# Fitting a minibinder to a DUF924 family protein

How do you bind a surface that mixes oily side chains with charged and polar ones? Burying nonpolar surface is favorable, but any polar group that loses its water needs a new partner. That is the problem posed by this largely helical site on a DUF924 family protein from Pseudomonadota.

The target: ARAQQVVREGLEKGFDRQLPPVRRVFAYLVLEHAEDLPSQERAVACFRDLRDQVGGSVRKPFDDFYDYAERHHAVVARFGRFPHRNAILGRPSSEEETAFLREPGSRF

The starting binder, 63 residues long: SLMEEKKREVDRAAEEKAEALYIGSPKRVEKAIELLRKIREAGISEEDQLKAAQKVYRILASQ

Co-folded model of the target and the binder:
């Protein structure tokens, strides 16, 4: 919650665009772990922009960061939360979530 | 400088998020926090920073 607010406020002011690429990854990581669709959409957009701005030989790691952001978005878009966190958070998984947790990659 | 202050704010936010994920995988999260702090140390090349960031990201993205 607090980390999410810090990052959102910085994004509103363009603070992230003033950071080196490695720092931007960490800011967007914070956003990527929010269990709400608007934050997920913002994280995907931010990682896409970052990937497009880095060039040449370092592009591949940022392609990977963007791919993970899309994977996180897809899970929240489908379930509204990250099912792999249910057990540790003491929240019951639905039948659909339980089936999903058997799939490879359900924990990214 | 203002840029350095913004870098510290981002680093602190990342550490706070890692701490919030602690309940899932304590030892992995502790390692991720340690790596985040090392990235802030002077003398680390940009290449080494990126390698460390990839490790932190992989740890935290799985939480």
């Amino acid at each position: 919650a607090r980390a999410q607010q810090v990052v959102r406020e910085g994004l509103e002011k363009g603070f992230d665009r003033q950071l080196p690429p490695v720092r931007r990854v960490f800011a967007y990581l914070v956003l990527e772990h929010a269990e709400d669709l608007p934050s997920q959409e913002r994280a995907v957009a931010c990682f896409r922009d970052l990937r497009d701005q880095v060039g040449g030989s370092v592009r591949k790691p940022f392609d990977d960061f963007y791919d993970y952001a899309e994977r996180h978005h897809a899970v929240v878009a489908r379930f509204g939360r990250f099912p792999h966190r249910n057990a540790i958070l003491g929240r019951p998984s639905s039948e659909e979530e339980t089936a999903f947790l058997r799939e490879p990659g359900s924990r990214f | 400088s203002l840029m350095e202050e913004k870098k510290r704010e981002v680093d602190r936010a990342a550490e706070e998020k890692a701490e919030a994920l602690y309940i899932g995988s304590p030892k992995r999260v502790e390692k991720a926090i340690e790596l985040l702090r090392k990235i802030r140390e002077a003398g680390i090349s940009e290449e080494d920073q990126l390698k460390a960031a990839q490790k932190v990201y992989r740890i935290l993205a799985s939480q």

Every structure and outcome here comes from computation, with nothing measured at the bench. Each step edits the working design, meaning the best binder so far. We begin with one that cannot be placed reliably on the target.

## 1. L60V

Consider L60V, in the binder's third helix. Is it worth making?

Result: Probably not; binding is predicted to fall. Neither version has a dependable pose, so contacts cannot tell us why. Valine is shorter than leucine and branches next to the backbone, which may cost reach or helix stability. We keep L60.

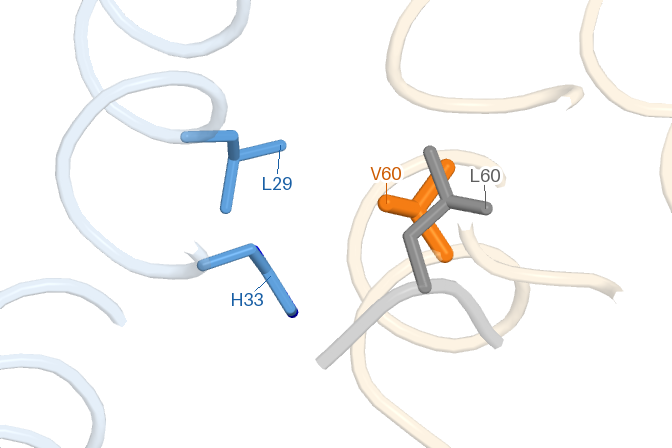
L60V near target L29 and H33, with the old side chain in gray, the new one in orange and target residues in blue. Throughout, dashed lines are the polar contacts of just the one model drawn; the description keeps to bonds found in a majority of the models.

## 2. Y57R

Is Y57R, in the same helix, likely to harm binding?

Result: Yes, it is predicted to be harmful. An aromatic ring gives way to a flexible, positively charged chain. The ring may matter, though with neither binder reliably placed, that is only an inference. Y57 stays.

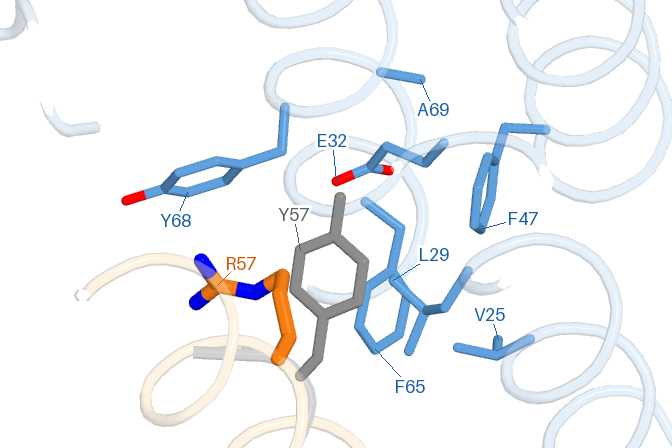
Y57R among target residues including V25, L29, F65 and Y68.

## 3. A53D

Plainly put, does A53D help or harm binding?

Result: It harms, according to the prediction. Again we have no trustworthy contacts to read. Alanine suits this third-helix position on general grounds, whereas aspartate is a poorer helix former and costly to bury. We keep A53.

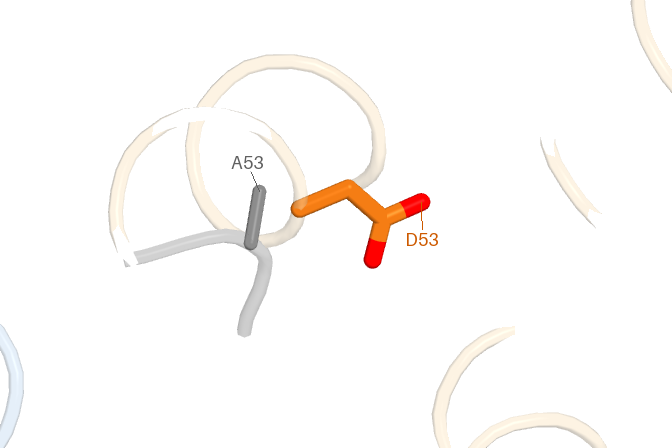
A53D, with the old binder laid onto the new pose and no target residue near enough to draw.

## 4. L60M

What affinity change should we expect from L60M?

Result: None to speak of is predicted. The pose remains unresolved. Since methionine is tolerated where valine is not, this third-helix position may prefer a longer, helix-friendly side chain. With nothing gained, leucine stays.

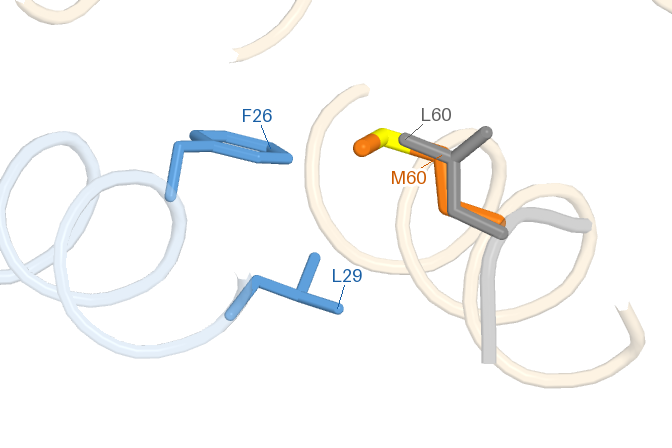
L60M beside target F26 and L29.

## 5. L50F

Should we expect L50F, earlier in the third helix, to leave binding intact or change it?

Result: Expect a change for the worse. Both residues are hydrophobic, so the larger, rigid ring may be the wrong shape, but there is no reliable pose to check this against. The starting sequence remains the working design.

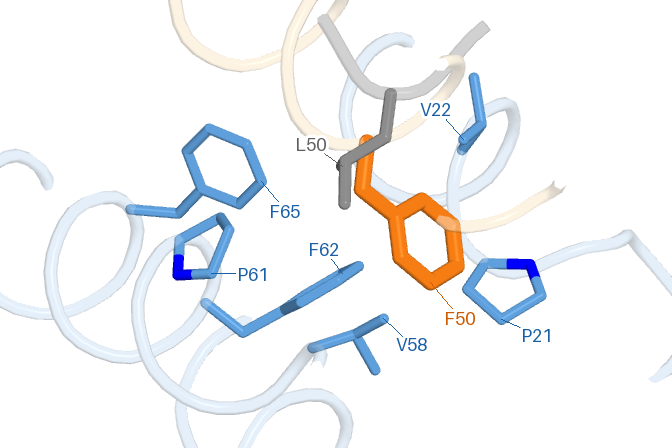
L50F among target residues including V22, V58, P61 and F62.

## 6. D11L, R28S, A52V and A61R

Take D11L in the first helix, R28S in the second, and A52V and A61R in the third. Are they together an upgrade over the working design?

Result: Yes, a predicted upgrade. The binder now takes a well-defined position. Its R61 forms hydrogen bonds involving backbone atoms with target H33 and H72, and both lies against and hydrogen-bonds to target Y68. Arginine suits such a spot, having a long stem for packing and a tip rich in hydrogen-bond donors.

Binder L11, S28 and V52 make no consistent contact. It is tempting to credit R61, but the others could act through the fold, and this step cannot separate them. All four edits enter the working design.

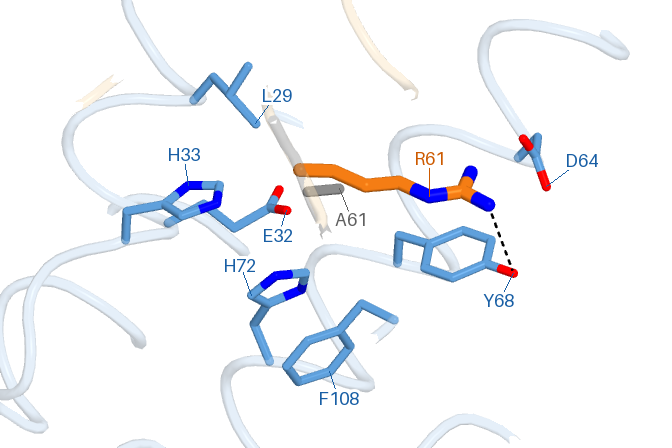
A61R with target residues including H33, Y68 and H72.

## 7. R61Y

Now suppose we make R61Y. Is that worthwhile?

Result: Probably not, as weaker binding is predicted. Arginine engages target H33, Y68 and H72, while with tyrosine the binder's placement becomes uncertain. A stiff ring perhaps cannot follow the path of a long, flexible chain. R61 stays.

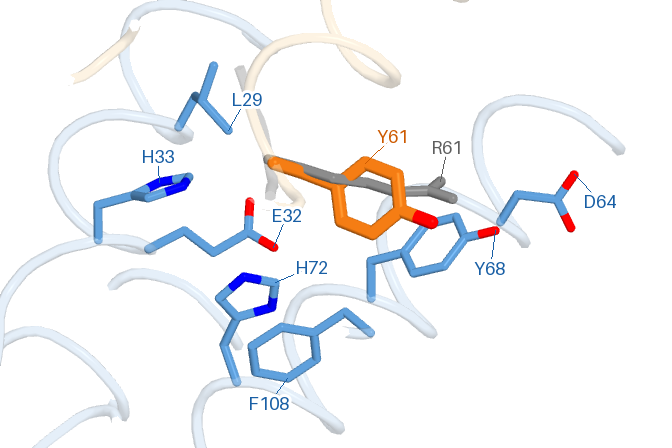
R61Y near target H33, Y68, H72 and F108.

## 8. Y57Q

Is Y57Q likely to hurt binding?

Result: Yes, a loss is expected. In the working design, binder Y57 nestles among target V25, F26, L29, F65 and Y68, a largely nonpolar cluster. The glutamine variant has no dependable pose. As arginine also loses here, the position appears to favor a broad aromatic face over a polar chain. We keep Y57.

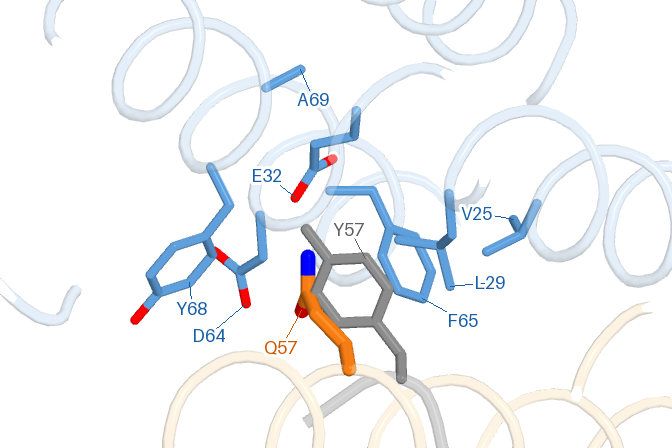
Y57Q with target V25, L29, F65 and Y68 among its neighbors.

## 9. I23R, A32L, L50F and A53E

Do I23R in the first helix, A32L in the second, and L50F and A53E in the third together help or harm?

Result: They harm predicted binding severely. Beforehand, binder I23 touches target L29 and H33, binder A32 and A53 both meet target F26, and binder L50 rests on target V58 and P61. Afterward, no pose is convincing. Two charges and two bulkier hydrophobes arrive at packing positions, and any of them could contribute. None is kept.

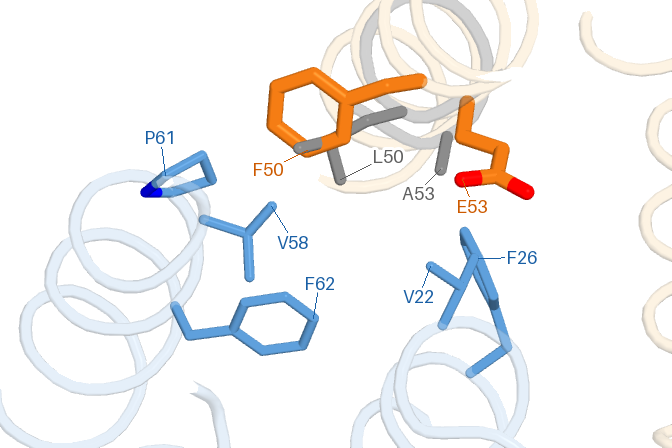
L50F and A53E, with the variant laid onto the earlier design's pose, near target V22, F26, V58, P61 and F62.

## 10. G24W, R37Y, L50I and A53M

What is the expected affinity change when G24W, R37Y, L50I and A53M come together?

Result: A decrease is predicted. Binder G24, in a loop, and R37, in the second helix, have no regular partner to lose, whereas L50 meets target V58 and P61, and A53 meets target F26. The variant cannot be placed with confidence. Methionine might crowd F26, or the loop might need glycine's flexibility, but we cannot assign the blame. The working design stands.

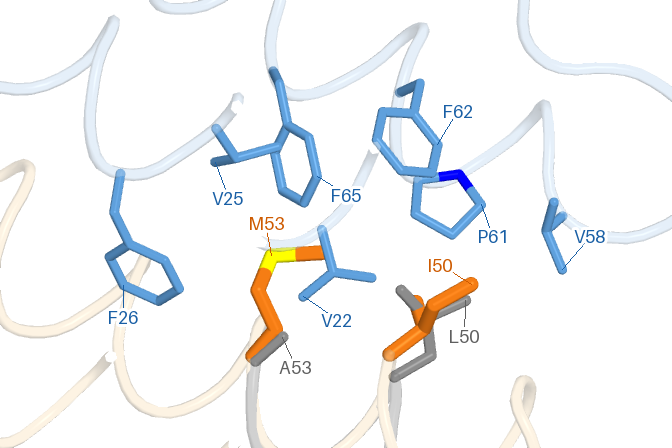
L50I and A53M among target residues including F26, V58, P61 and F62.

## 11. A53D

Will A53D, applied to the present working design, leave binding intact or change it?

Result: It changes predicted binding greatly, for the worse. The methyl group of binder A53 sits against the ring of target F26, and with aspartate the defined pose disappears. This edit comes alone, so the inference is firmer: a carboxylate would give up water beside a nonpolar ring and get little in return. A53 stays.

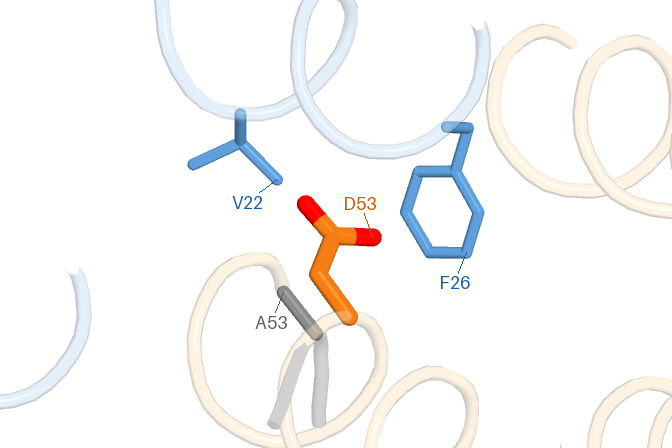
A53D beside target V22 and F26.

## 12. R61G

Is R61G an upgrade over the working design?

Result: No, it is a predicted downgrade. Glycine has no side chain to replace arginine's contact with target Y68, and the binder's position becomes unclear. Lost packing, a looser third helix, or both could explain it. We keep R61.

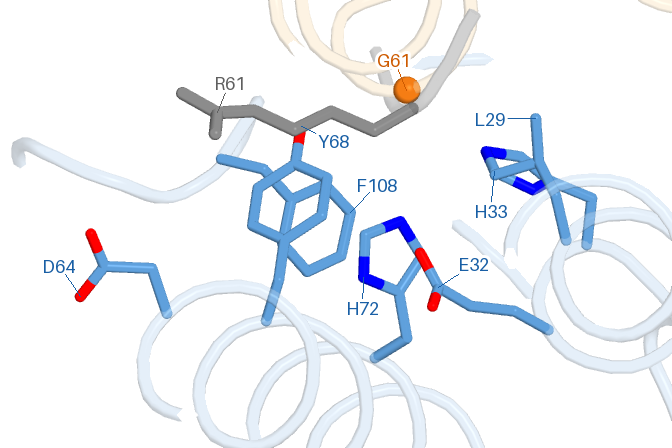
R61G with target residues including H33, Y68 and H72.

## 13. L50I

What about L50I on its own: is it worth it?

Result: Not for binding; no change is expected. Isoleucine preserves leucine's contacts with target V58 and P61 and adds target F62, without evident benefit. This patch seems to accept either aliphatic shape, which suggests that L50I alone does not account for the loss in step 10. L50 remains.

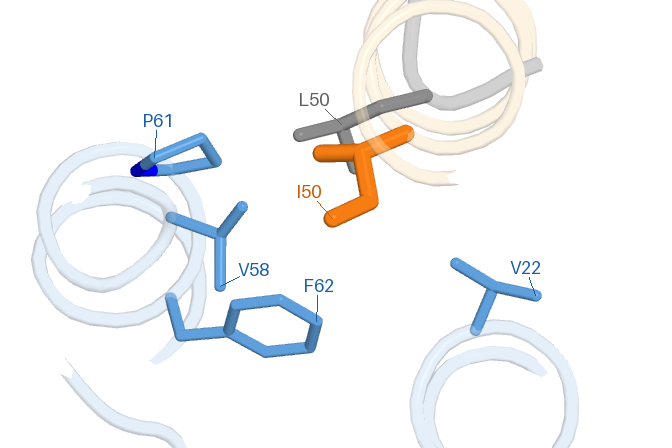
L50I beside target V22, V58, P61 and F62.

## 14. R40H

Is R40H, in the second helix, likely to be harmful?

Result: No, it is predicted to be beneficial. Binder R40 has no persistent contact, and H40 only grazes target R23, so direct contact explains little. Elsewhere, binder I33 now meets target L19, and binder R37 settles against target R23. Replacing a positive charge with mostly neutral histidine may ease the approach to that target arginine. R40H is carried forward.

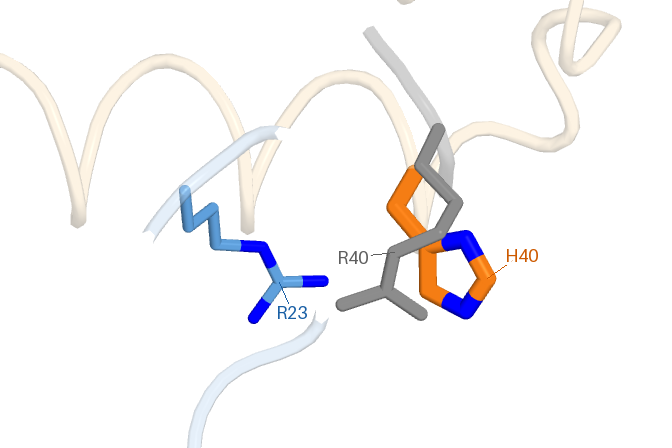
R40H beside target R23.

## 15. K17F

In plain terms, does K17F, in the first helix, help or harm?

Result: It helps, and the predicted gain is large. Lysine makes no lasting contact, whereas phenylalanine presses against target F26, L29 and V30. Its ring plausibly covers an oily patch that a charged side chain serves poorly.

The pose also shifts. Binder I23 gives up target L29, V30 and H33, while binder L21 takes up L29 and H33 and gains a backbone hydrogen bond with target R85. Some of the benefit may come from this rearrangement. K17F joins the working design.

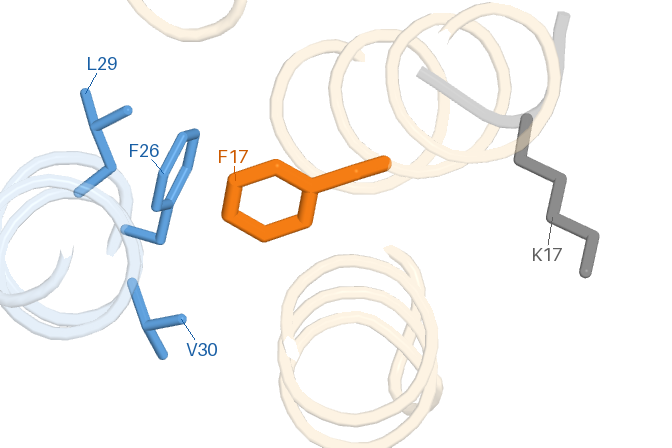
K17F with target F26, L29 and V30, the old binder laid onto the new pose.

## 16. R61M

What change in affinity do we expect for R61M?

Result: Essentially none is predicted. In the current pose, binder R61 lies against target Y68 and hydrogen-bonds to it. Methionine loses that bond, keeps the packing and reaches target F108. Set beside the earlier losses with tyrosine and glycine, this suggests that length and flexibility matter more than charge. R61 is retained.

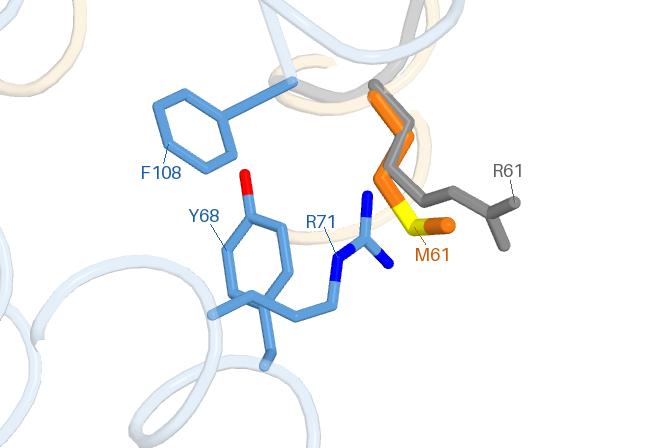
R61M near target Y68, R71 and F108.

## What the target asks of a binder

The best design is the one from step 15, carrying D11L, K17F, R28S, R40H, A52V and A61R. It is predicted to bind far better than the start, with a confidently modelled interface.

Its sequence: SLMEEKKREVLRAAEEFAEALYIGSPKSVEKAIELLRKIHEAGISEEDQLKVAQKVYRILRSQ

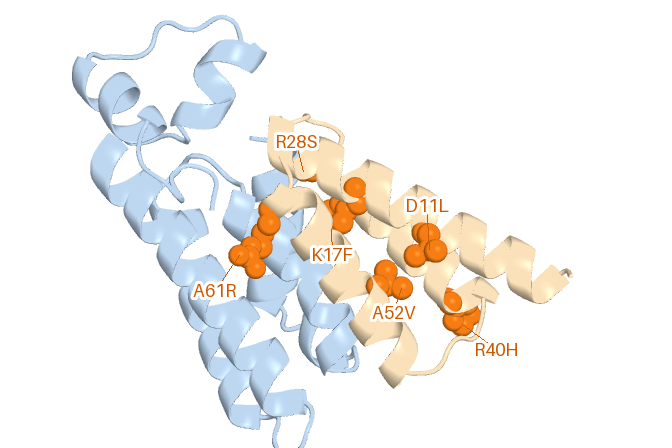
The whole final complex, with the target in pale blue, the binder in pale orange and side chains that differ from the start as orange spheres.

The predictions favor a nonpolar face built around target F26 and L29. On the binder, that means an aromatic ring at 17, another at 57 reaching target L29, F65 and Y68, and a small uncharged residue at 53 against F26. Binder L35, L36, I39 and V52 also surround F26, while L21 and Y22 add backbone hydrogen bonds around target H84 and R85, though no step tests these individually.

At the other binder positions, the predictions favor leucine or isoleucine at 50, leucine or methionine at 60, a long flexible chain at 61 against target Y68, and histidine over arginine at 40. They disfavor phenylalanine at 50, arginine or glutamine at 57, valine at 60, tyrosine or glycine at 61 and, most strongly among the single edits, aspartate at 53.